Engineer: A tryptophan sits among the helices of our target, a DUF3437 domain-containing protein, and a nanobody is modelled against it.

The target sequence is: MFQKRFYEWSRESDERIRHAGVLALSAIVLAYPYSVPSFLPEVLMQLCPHTSDKQPMQGTAKKALSEFKRTHQDSWHEHKMQFSEDQLSILTDLLVSPNYYV

The starting nanobody is: QVQLVESGGGLVQAGGSLRLSCAASGLTFEDSLLGWFRQAPGKEREFVAAILYPDLAEYADSVKGRFTISRDNSKNTQYLQMNSLKPEDTAVYYCAAVSLEPSDDDGQSFYWGQGTQVTVSS

Backbone model:
Amino acid sequence: MFQKRFYEWSRESDERIRHAGVLALSAIVLAYPYSVPSFLPEVLMQLCPHTSDKQPMQGTAKKALSEFKRTHQDSWHEHKMQFSEDQLSILTDLLVSPNYYV
Amino acid sequence: QVQLVESGGGLVQAGGSLRLSCAASGLTFEDSLLGWFRQAPGKEREFVAAILYPDLAEYADSVKGRFTISRDNSKNTQYLQMNSLKPEDTAVYYCAAVSLEPSDDDGQSFYWGQGTQVTVSS
């Protein structure tokens, strides 16, 4: 809901506006290091495509996902219950890929 | 060492106004995405407002038309002008910044302030 405008920014052709959108989506993810509110899985899905975006969007998105993994890993069995199977598939592929950590 | 320091919170009657400020040290707000979140008792933290450029700002629906976010890069400070306050605006308000240039010491791009209490009485 509230992230709809930030998602729109992240799809803009102007690179500064697009990076601001990616930063905003990243900030939402980072605001919840130990919980998964109901909107967070969708924010993560909106952020994921930017891991294949050009710099600096790519670096920003990868850093946010790396921090998500780091802060949620100890409670992952509980936290993953907030995600659909399709969302988990996308997220798991990104977080275990060797290219993600480069 | 990045620090964000909020000020301007307090007790105000419904319909009143407050102006929150957030000043940074160790971080240059220029080229940063700046924002405010709030957390009411018993609720999850929620987005309030964000600004990248003076004419590129976004607001939560619950505050749109009443709150205005602004920035003054020369003072390395952001502001939240809150008008027509309602009891439901009562919360701890946190300023936030997302820097494009991570700190050399901690490598972080995302920073929060300690929060400032806003209480709106009926």

Analyst: That is target Trp9, numbering each chain sequentially rather than by an antibody scheme. Every structure and outcome here is a prediction, with no measured affinity behind it. Each mutant is compared with the reference, the best design so far.

Engineer: Binder Leu33 in CDR1 rests on target Leu23 and Ala24, and Leu56 in CDR2 on Trp9 and Ile17. How does L33V/L56V alter the interaction?

Analyst: The predicted interaction is diminished, and no reliable pose emerges. Valine may be too short to reach one or both hydrophobic patches.

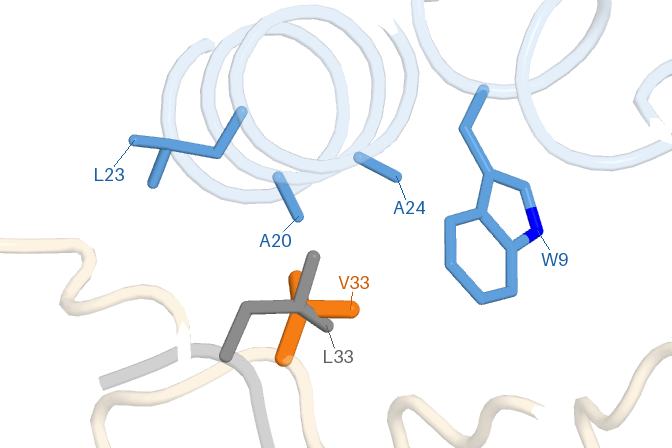
L33V near target Trp9, Ala20, Leu23 and Ala24, with the old side chain gray, the new orange and target residues blue. Only one of the repeated predictions is pictured each time, with dashes for its possible hydrogen bonds; the discussion ignores those that don't recur across predictions.

Engineer: In CDR2, Ala50 meets target Phe6 and Ala57 grazes Trp9. What would you anticipate from A50Q/A57P?

Analyst: A predicted decline, with the binder's placement uncertain. Glutamine may crowd Phe6, or proline may distort the backbone.

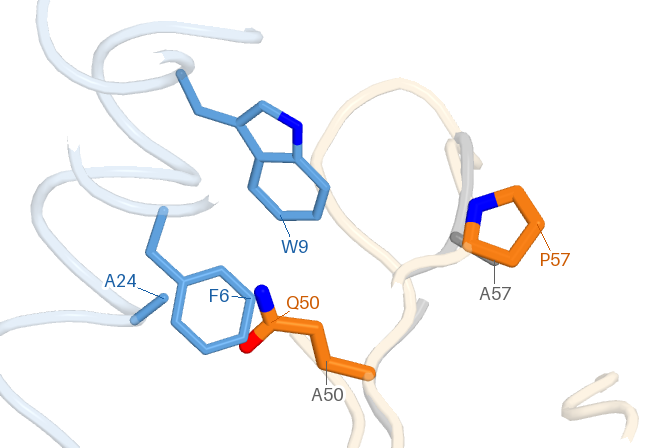
A50Q/A57P laid onto the earlier pose, by target Phe6, Trp9 and Ala24.

Engineer: A50P/L56I changes those same contacts with target Phe6, Trp9 and Ile17. Stronger or weaker?

Analyst: Weaker, as modelled, again without a dependable pose. Proline removes a backbone hydrogen-bond donor and isoleucine branches closer to the backbone; either could upset the fit.

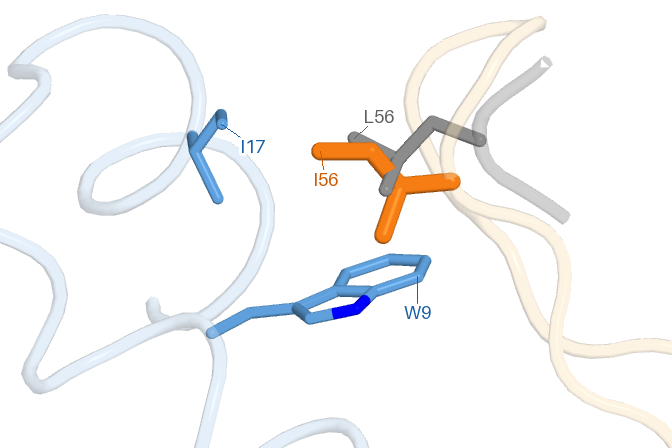
L56I laid onto the earlier pose, beside target Trp9 and Ile17.

Engineer: Pro54 in CDR2 has no lasting contact, while Leu100 in CDR3 leans on target Leu23. Better or worse after P54T/L100V?

Analyst: Better, the prediction says, so this becomes the reference. Thr54 only brushes target Arg16, and Val100 His19 and Leu23. Elsewhere, binder Phe37 reaches target Ala31, and binder Arg45 and Tyr53 gain hydrogen bonds to the target backbone. The loops may simply settle more comfortably.

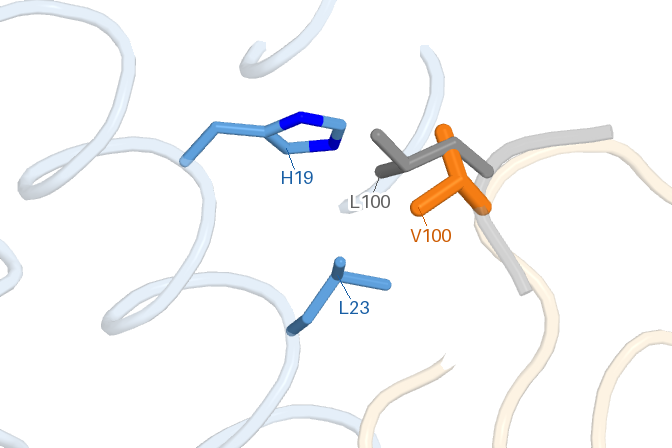
L100V beside target His19 and Leu23.

Engineer: Leu52 in CDR2 lies against target Trp9 and Ala20, and Phe110 in CDR3 against Ala27 and Leu30. Does L52W/F110Q weaken or strengthen the grip?

Analyst: It greatly weakens the predicted grip, leaving no trustworthy pose. Tryptophan may overfill its space, while glutamine is a polar partner for a greasy patch.

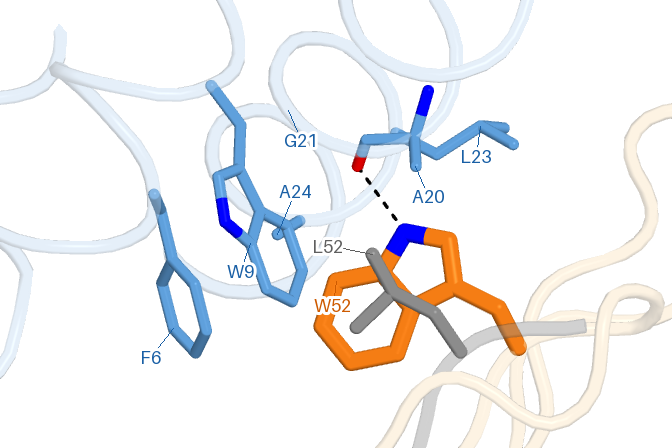
L52W among target Phe6, Trp9, Ala20 and Ala24.

Engineer: Next door to Leu52, Tyr53 covers target Ala20 and hydrogen-bonds to the backbone there and at Arg16. With L52I/Y53V, does binding drop?

Analyst: Yes, predicted binding drops. Ile52 keeps leucine's partners, but Val53 hardly reaches Arg16. Losing tyrosine's ring and hydrogen bonds is the likelier cause.

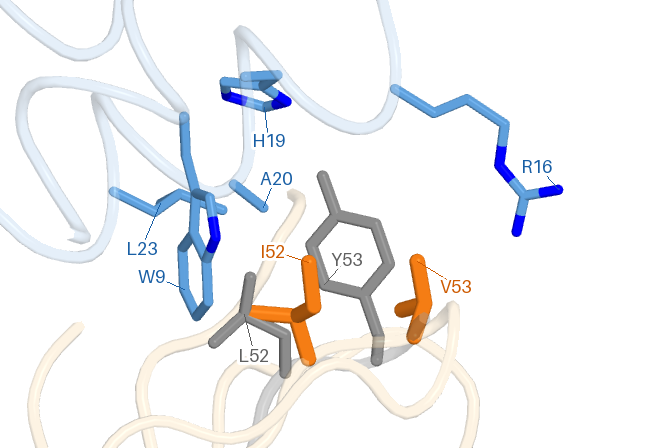
L52I/Y53V near target Trp9, Arg16 and Ala20.

Engineer: In CDR3, Gly107's backbone hydrogen-bonds to target Lys63, which Ser109 just grazes. What does G107F/S109G do to the interaction?

Analyst: It diminishes the computed interaction. Phe107 keeps the bond and packs against target Thr60 and Lys63, but Gly109 has no steady partner. The pose shifts and binder Tyr53 leaves target Ala20, so the local gain may cost the wider fit.

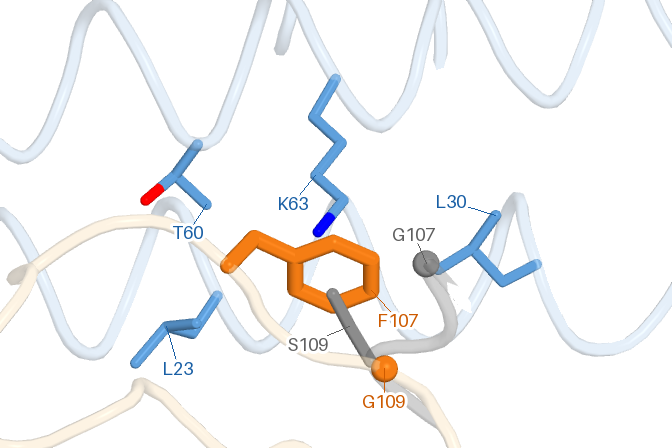
G107F/S109G near target Thr60 and Lys63, with the old binder laid onto the new pose.

Engineer: Thr54 and Ser109 only skim target Arg16 and Lys63, respectively. What do you expect of T54N/S109G?

Analyst: A large predicted decline. Neither new residue holds a contact, the pose moves, and binder Arg45 loses its bond to target Ala31. Both mutants carrying S109G shift, hinting that glycine loosens CDR3, though it is never tested alone.

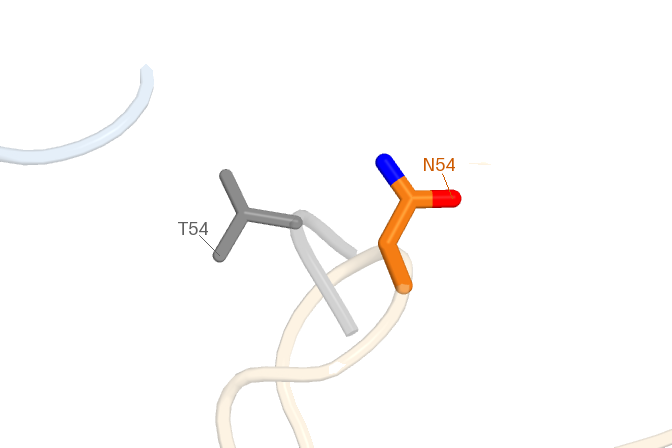
T54N with the old binder laid onto the new pose and no target residue close enough to draw.

Engineer: Gln108 in CDR3 has no steady partner, and Phe110 sits on target Ala27 and Leu30. Is Q108I/F110L stronger or weaker?

Analyst: Much stronger in the prediction, making it the new reference. Ile108 packs against target Leu30 and Lys63, and Leu110 against Leu30 and Ala31. Together they plausibly bury this hydrophobic stretch of helix more snugly, outweighing some contacts lost elsewhere.

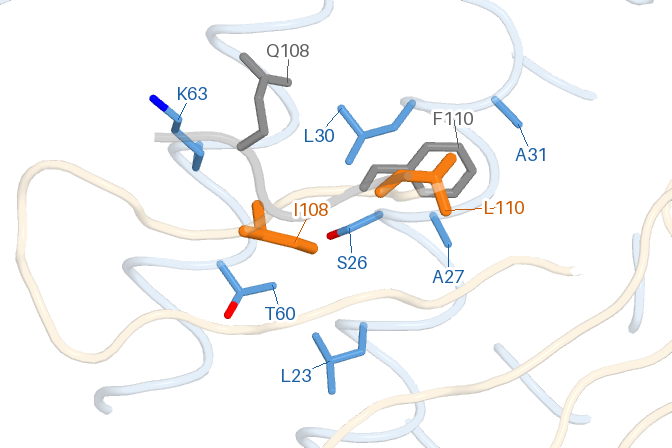
Q108I/F110L around target Ala27, Leu30, Ala31 and Lys63.

Engineer: Ala57 now makes a backbone hydrogen bond to target Arg5, and Val100 lightly touches Leu23 and Thr60. Would A57T/V100D bind better or worse?

Analyst: Better, as computed, and both edits join the reference. Thr57 keeps the backbone bond. Asp100 hydrogen-bonds to target Thr60 and forms a salt bridge with Lys63, while binder Tyr53 gains bonds to target His19 and Ala20. The charge pairing is a likely contributor, though not isolated.

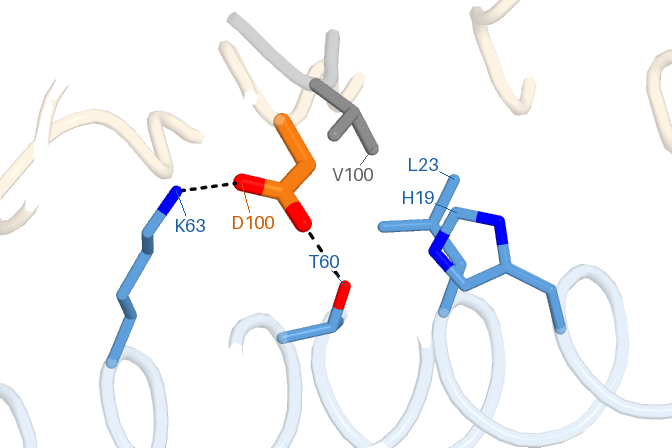
V100D among target His19, Leu23, Thr60 and Lys63.

Engineer: Glu58 in CDR2 forms a salt bridge with target Arg5, hydrogen-bonds to Gln3 and lies against Phe6 and Trp9. Leu110 covers target Leu30 and Ala31. What does E58R/L110Y do to the grip?

Analyst: It weakens the modelled grip sharply, and no convincing pose remains. Arginine would face Arg5's like charge, and tyrosine may be too bulky where leucine fits.

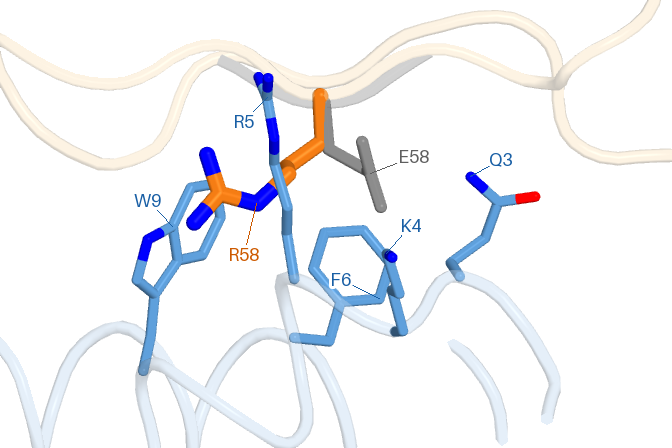
E58R laid onto the earlier pose, near target Gln3, Arg5, Phe6 and Trp9.

Engineer: L52S/E58A replaces that glutamate and the leucine on target Trp9 and Ala20. Does binding fall?

Analyst: No, predicted binding holds about steady, and the reference stays. Ser52 keeps Trp9, and Ala58 still meets target Arg5, Phe6 and Trp9, without the salt bridge. Binder Asp31 now pairs with target Arg16, and binder Asp100 bonds to His19, which may compensate.

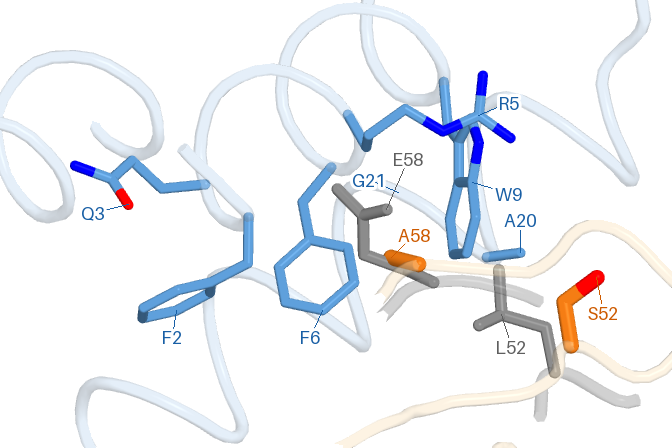
L52S/E58A near target Arg5, Phe6, Trp9 and Ala20.

Engineer: E58A/D100H replaces the acids paired with target Arg5 and Lys63. How does the interaction change?

Analyst: It is predicted to diminish. Ala58 retains target Phe6 and Trp9, while His100 rests on His19, abandoning Thr60 and Lys63. Since E58A was tolerated alongside L52S, losing Asp100 looks the likelier culprit.

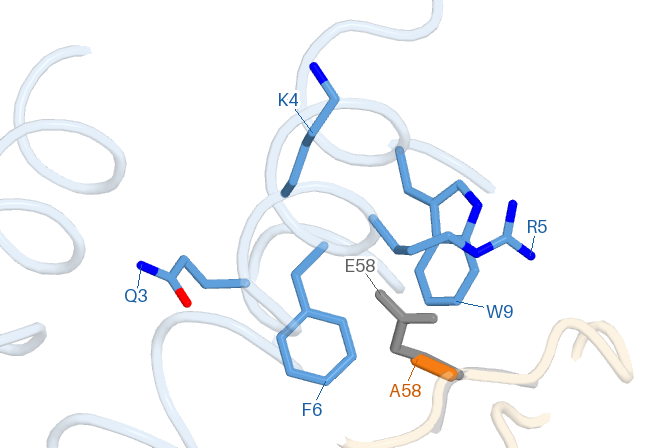
E58A near target Gln3, Arg5, Phe6 and Trp9.

Engineer: Leu56 contacts target Trp9 and Ile17, and the backbone of Glu101 in CDR3 bonds to Lys63. What do you anticipate for L56W/E101G?

Analyst: A steep predicted decline. Both positions keep their partners, so their contacts don't explain it. Binder Ala50 loses target Phe6 and binder Tyr53 its bond to His19; perhaps tryptophan displaces CDR2, or glycine slackens CDR3.

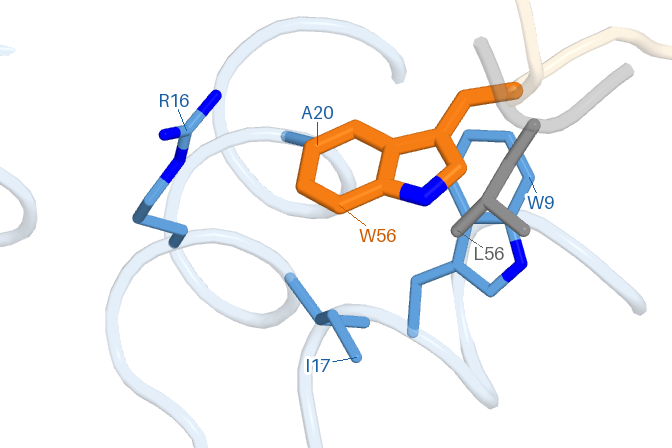
L56W beside target Trp9, Arg16, Ile17 and Ala20.

Engineer: Tyr53 spans target Arg16, Ala20 and Leu23, with hydrogen bonds to His19 and Ala20's backbone. Tyr59 in CDR2 bonds through its backbone to target Gln3. Is Y53W/Y59R stronger or weaker?

Analyst: Neither; the predictions are about equal, so the reference stands. Trp53 covers the same stretch and bonds to Arg16's backbone, apparently standing in for tyrosine. Arg59 keeps the backbone bond to Gln3.

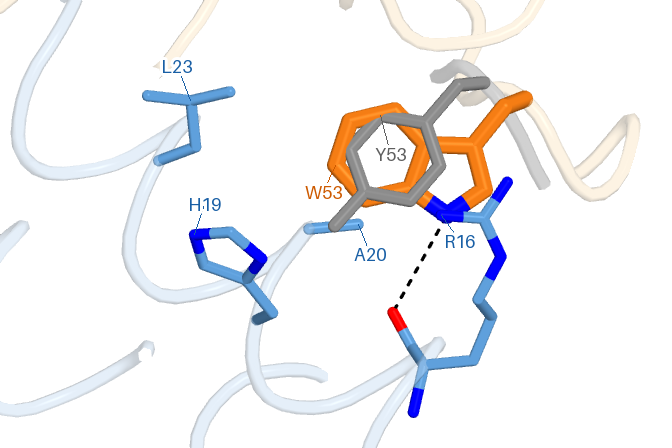
Y53W against target Arg16, His19, Ala20 and Leu23.

Engineer: Y53R/I108S changes that tyrosine and the isoleucine on target Leu30 and Lys63. Better or worse?

Analyst: Far worse, apparently, with no secure pose predicted. Arginine brings positive charge near target Arg16, and serine gives up hydrophobic cover on Leu30. Either could be responsible.

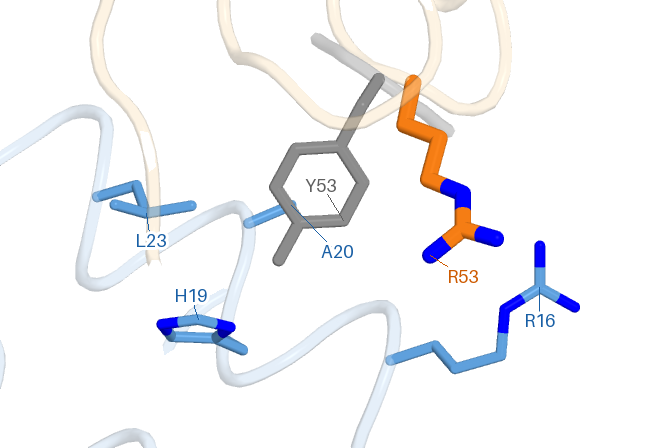
Y53R near target Arg16, His19, Ala20 and Leu23.

Engineer: Y53W/Y59N revisits the tyrosines at target Ala20 and Gln3. Does the grip loosen or tighten?

Analyst: Neither, the expected grip is essentially unchanged. Trp53 sits as before and Asn59 also holds Gln3, probably because a backbone bond asks little of the side chain.

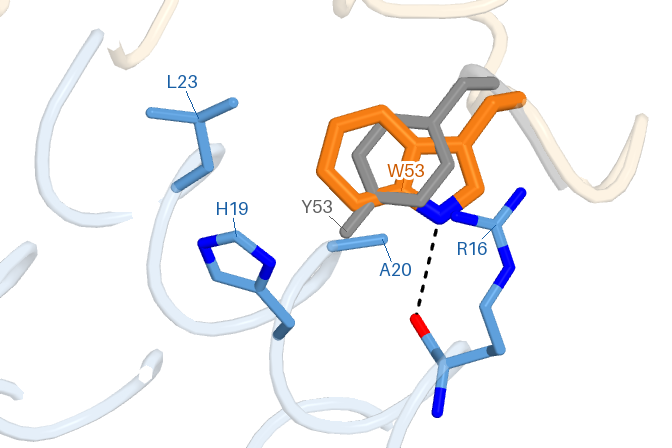
Y53W alongside target Arg16, His19, Ala20 and Leu23.

Engineer: Leu33 sits on target Leu23 and Ala24, and Val98 in CDR3 on Leu23 and Ala27. Judge L33T/V98D: does binding drop?

Analyst: Yes, predicted binding drops heavily. Thr33 scarcely reaches target Ala20 and Leu23, and Asp98 only skims Leu23 and Ala27. This nonpolar face probably offers nothing to repay stripping water from polar groups.

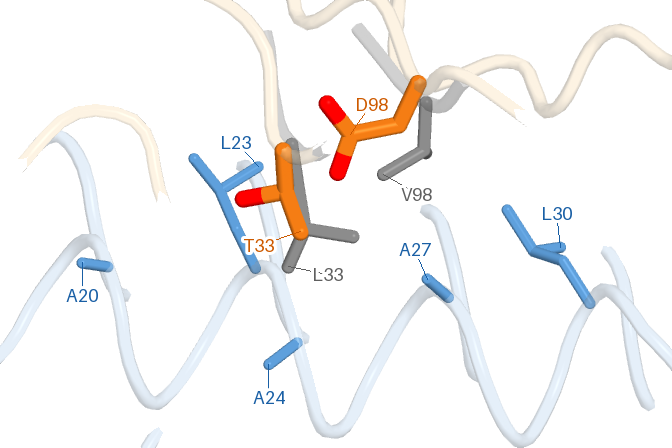
L33T/V98D facing target Ala20, Leu23, Ala24 and Ala27.

Engineer: Which design comes out best overall?

Analyst: The reference carrying P54T, A57T, L100D, Q108I and F110L. It is predicted to bind far better than the start, with a confidently modelled interface.

Its sequence is: QVQLVESGGGLVQAGGSLRLSCAASGLTFEDSLLGWFRQAPGKEREFVAAILYTDLTEYADSVKGRFTISRDNSKNTQYLQMNSLKPEDTAVYYCAAVSDEPSDDDGISLYWGQGTQVTVSS

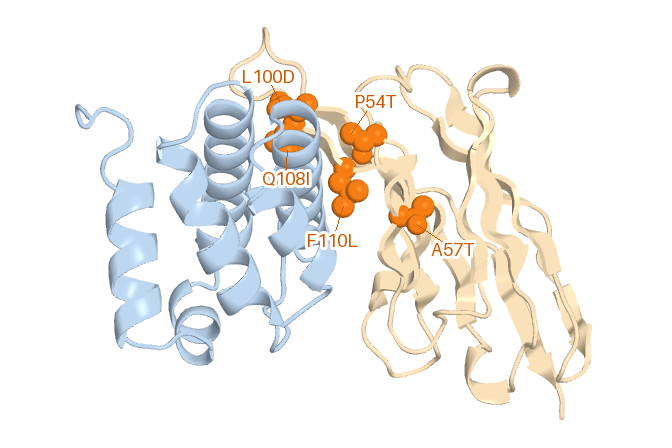
The final complex, with the target pale blue, the binder pale orange and side chains that differ from the start as orange spheres.

Engineer: So what does this target want from a binder?

Analyst: The predictions favor hydrophobic cover along the helix from target Ala20 to Ala31, supplied by binder Leu33, Val98, Ile108 and Leu110, with framework Phe37 and Trp112 alongside. Around target Phe6 and Trp9, they favor keeping binder Phe47, a small Ala50 and Leu56. Position 53 suits a large aromatic that can hydrogen-bond, tyrosine or tryptophan, and position 100 suits an aspartate facing target Thr60 and Lys63. Binder Glu58 complements target Arg5 but appears replaceable by alanine, at least with Ser52, and position 59 is permissive.

The predictions disfavor mutants with polar groups on the hydrophobic face, arginine at 53 or 58, tryptophan at 52 or 56, proline at 50 or 57, or glycine at 101 or 109. Because the edits come in pairs, each of those warnings is an inference.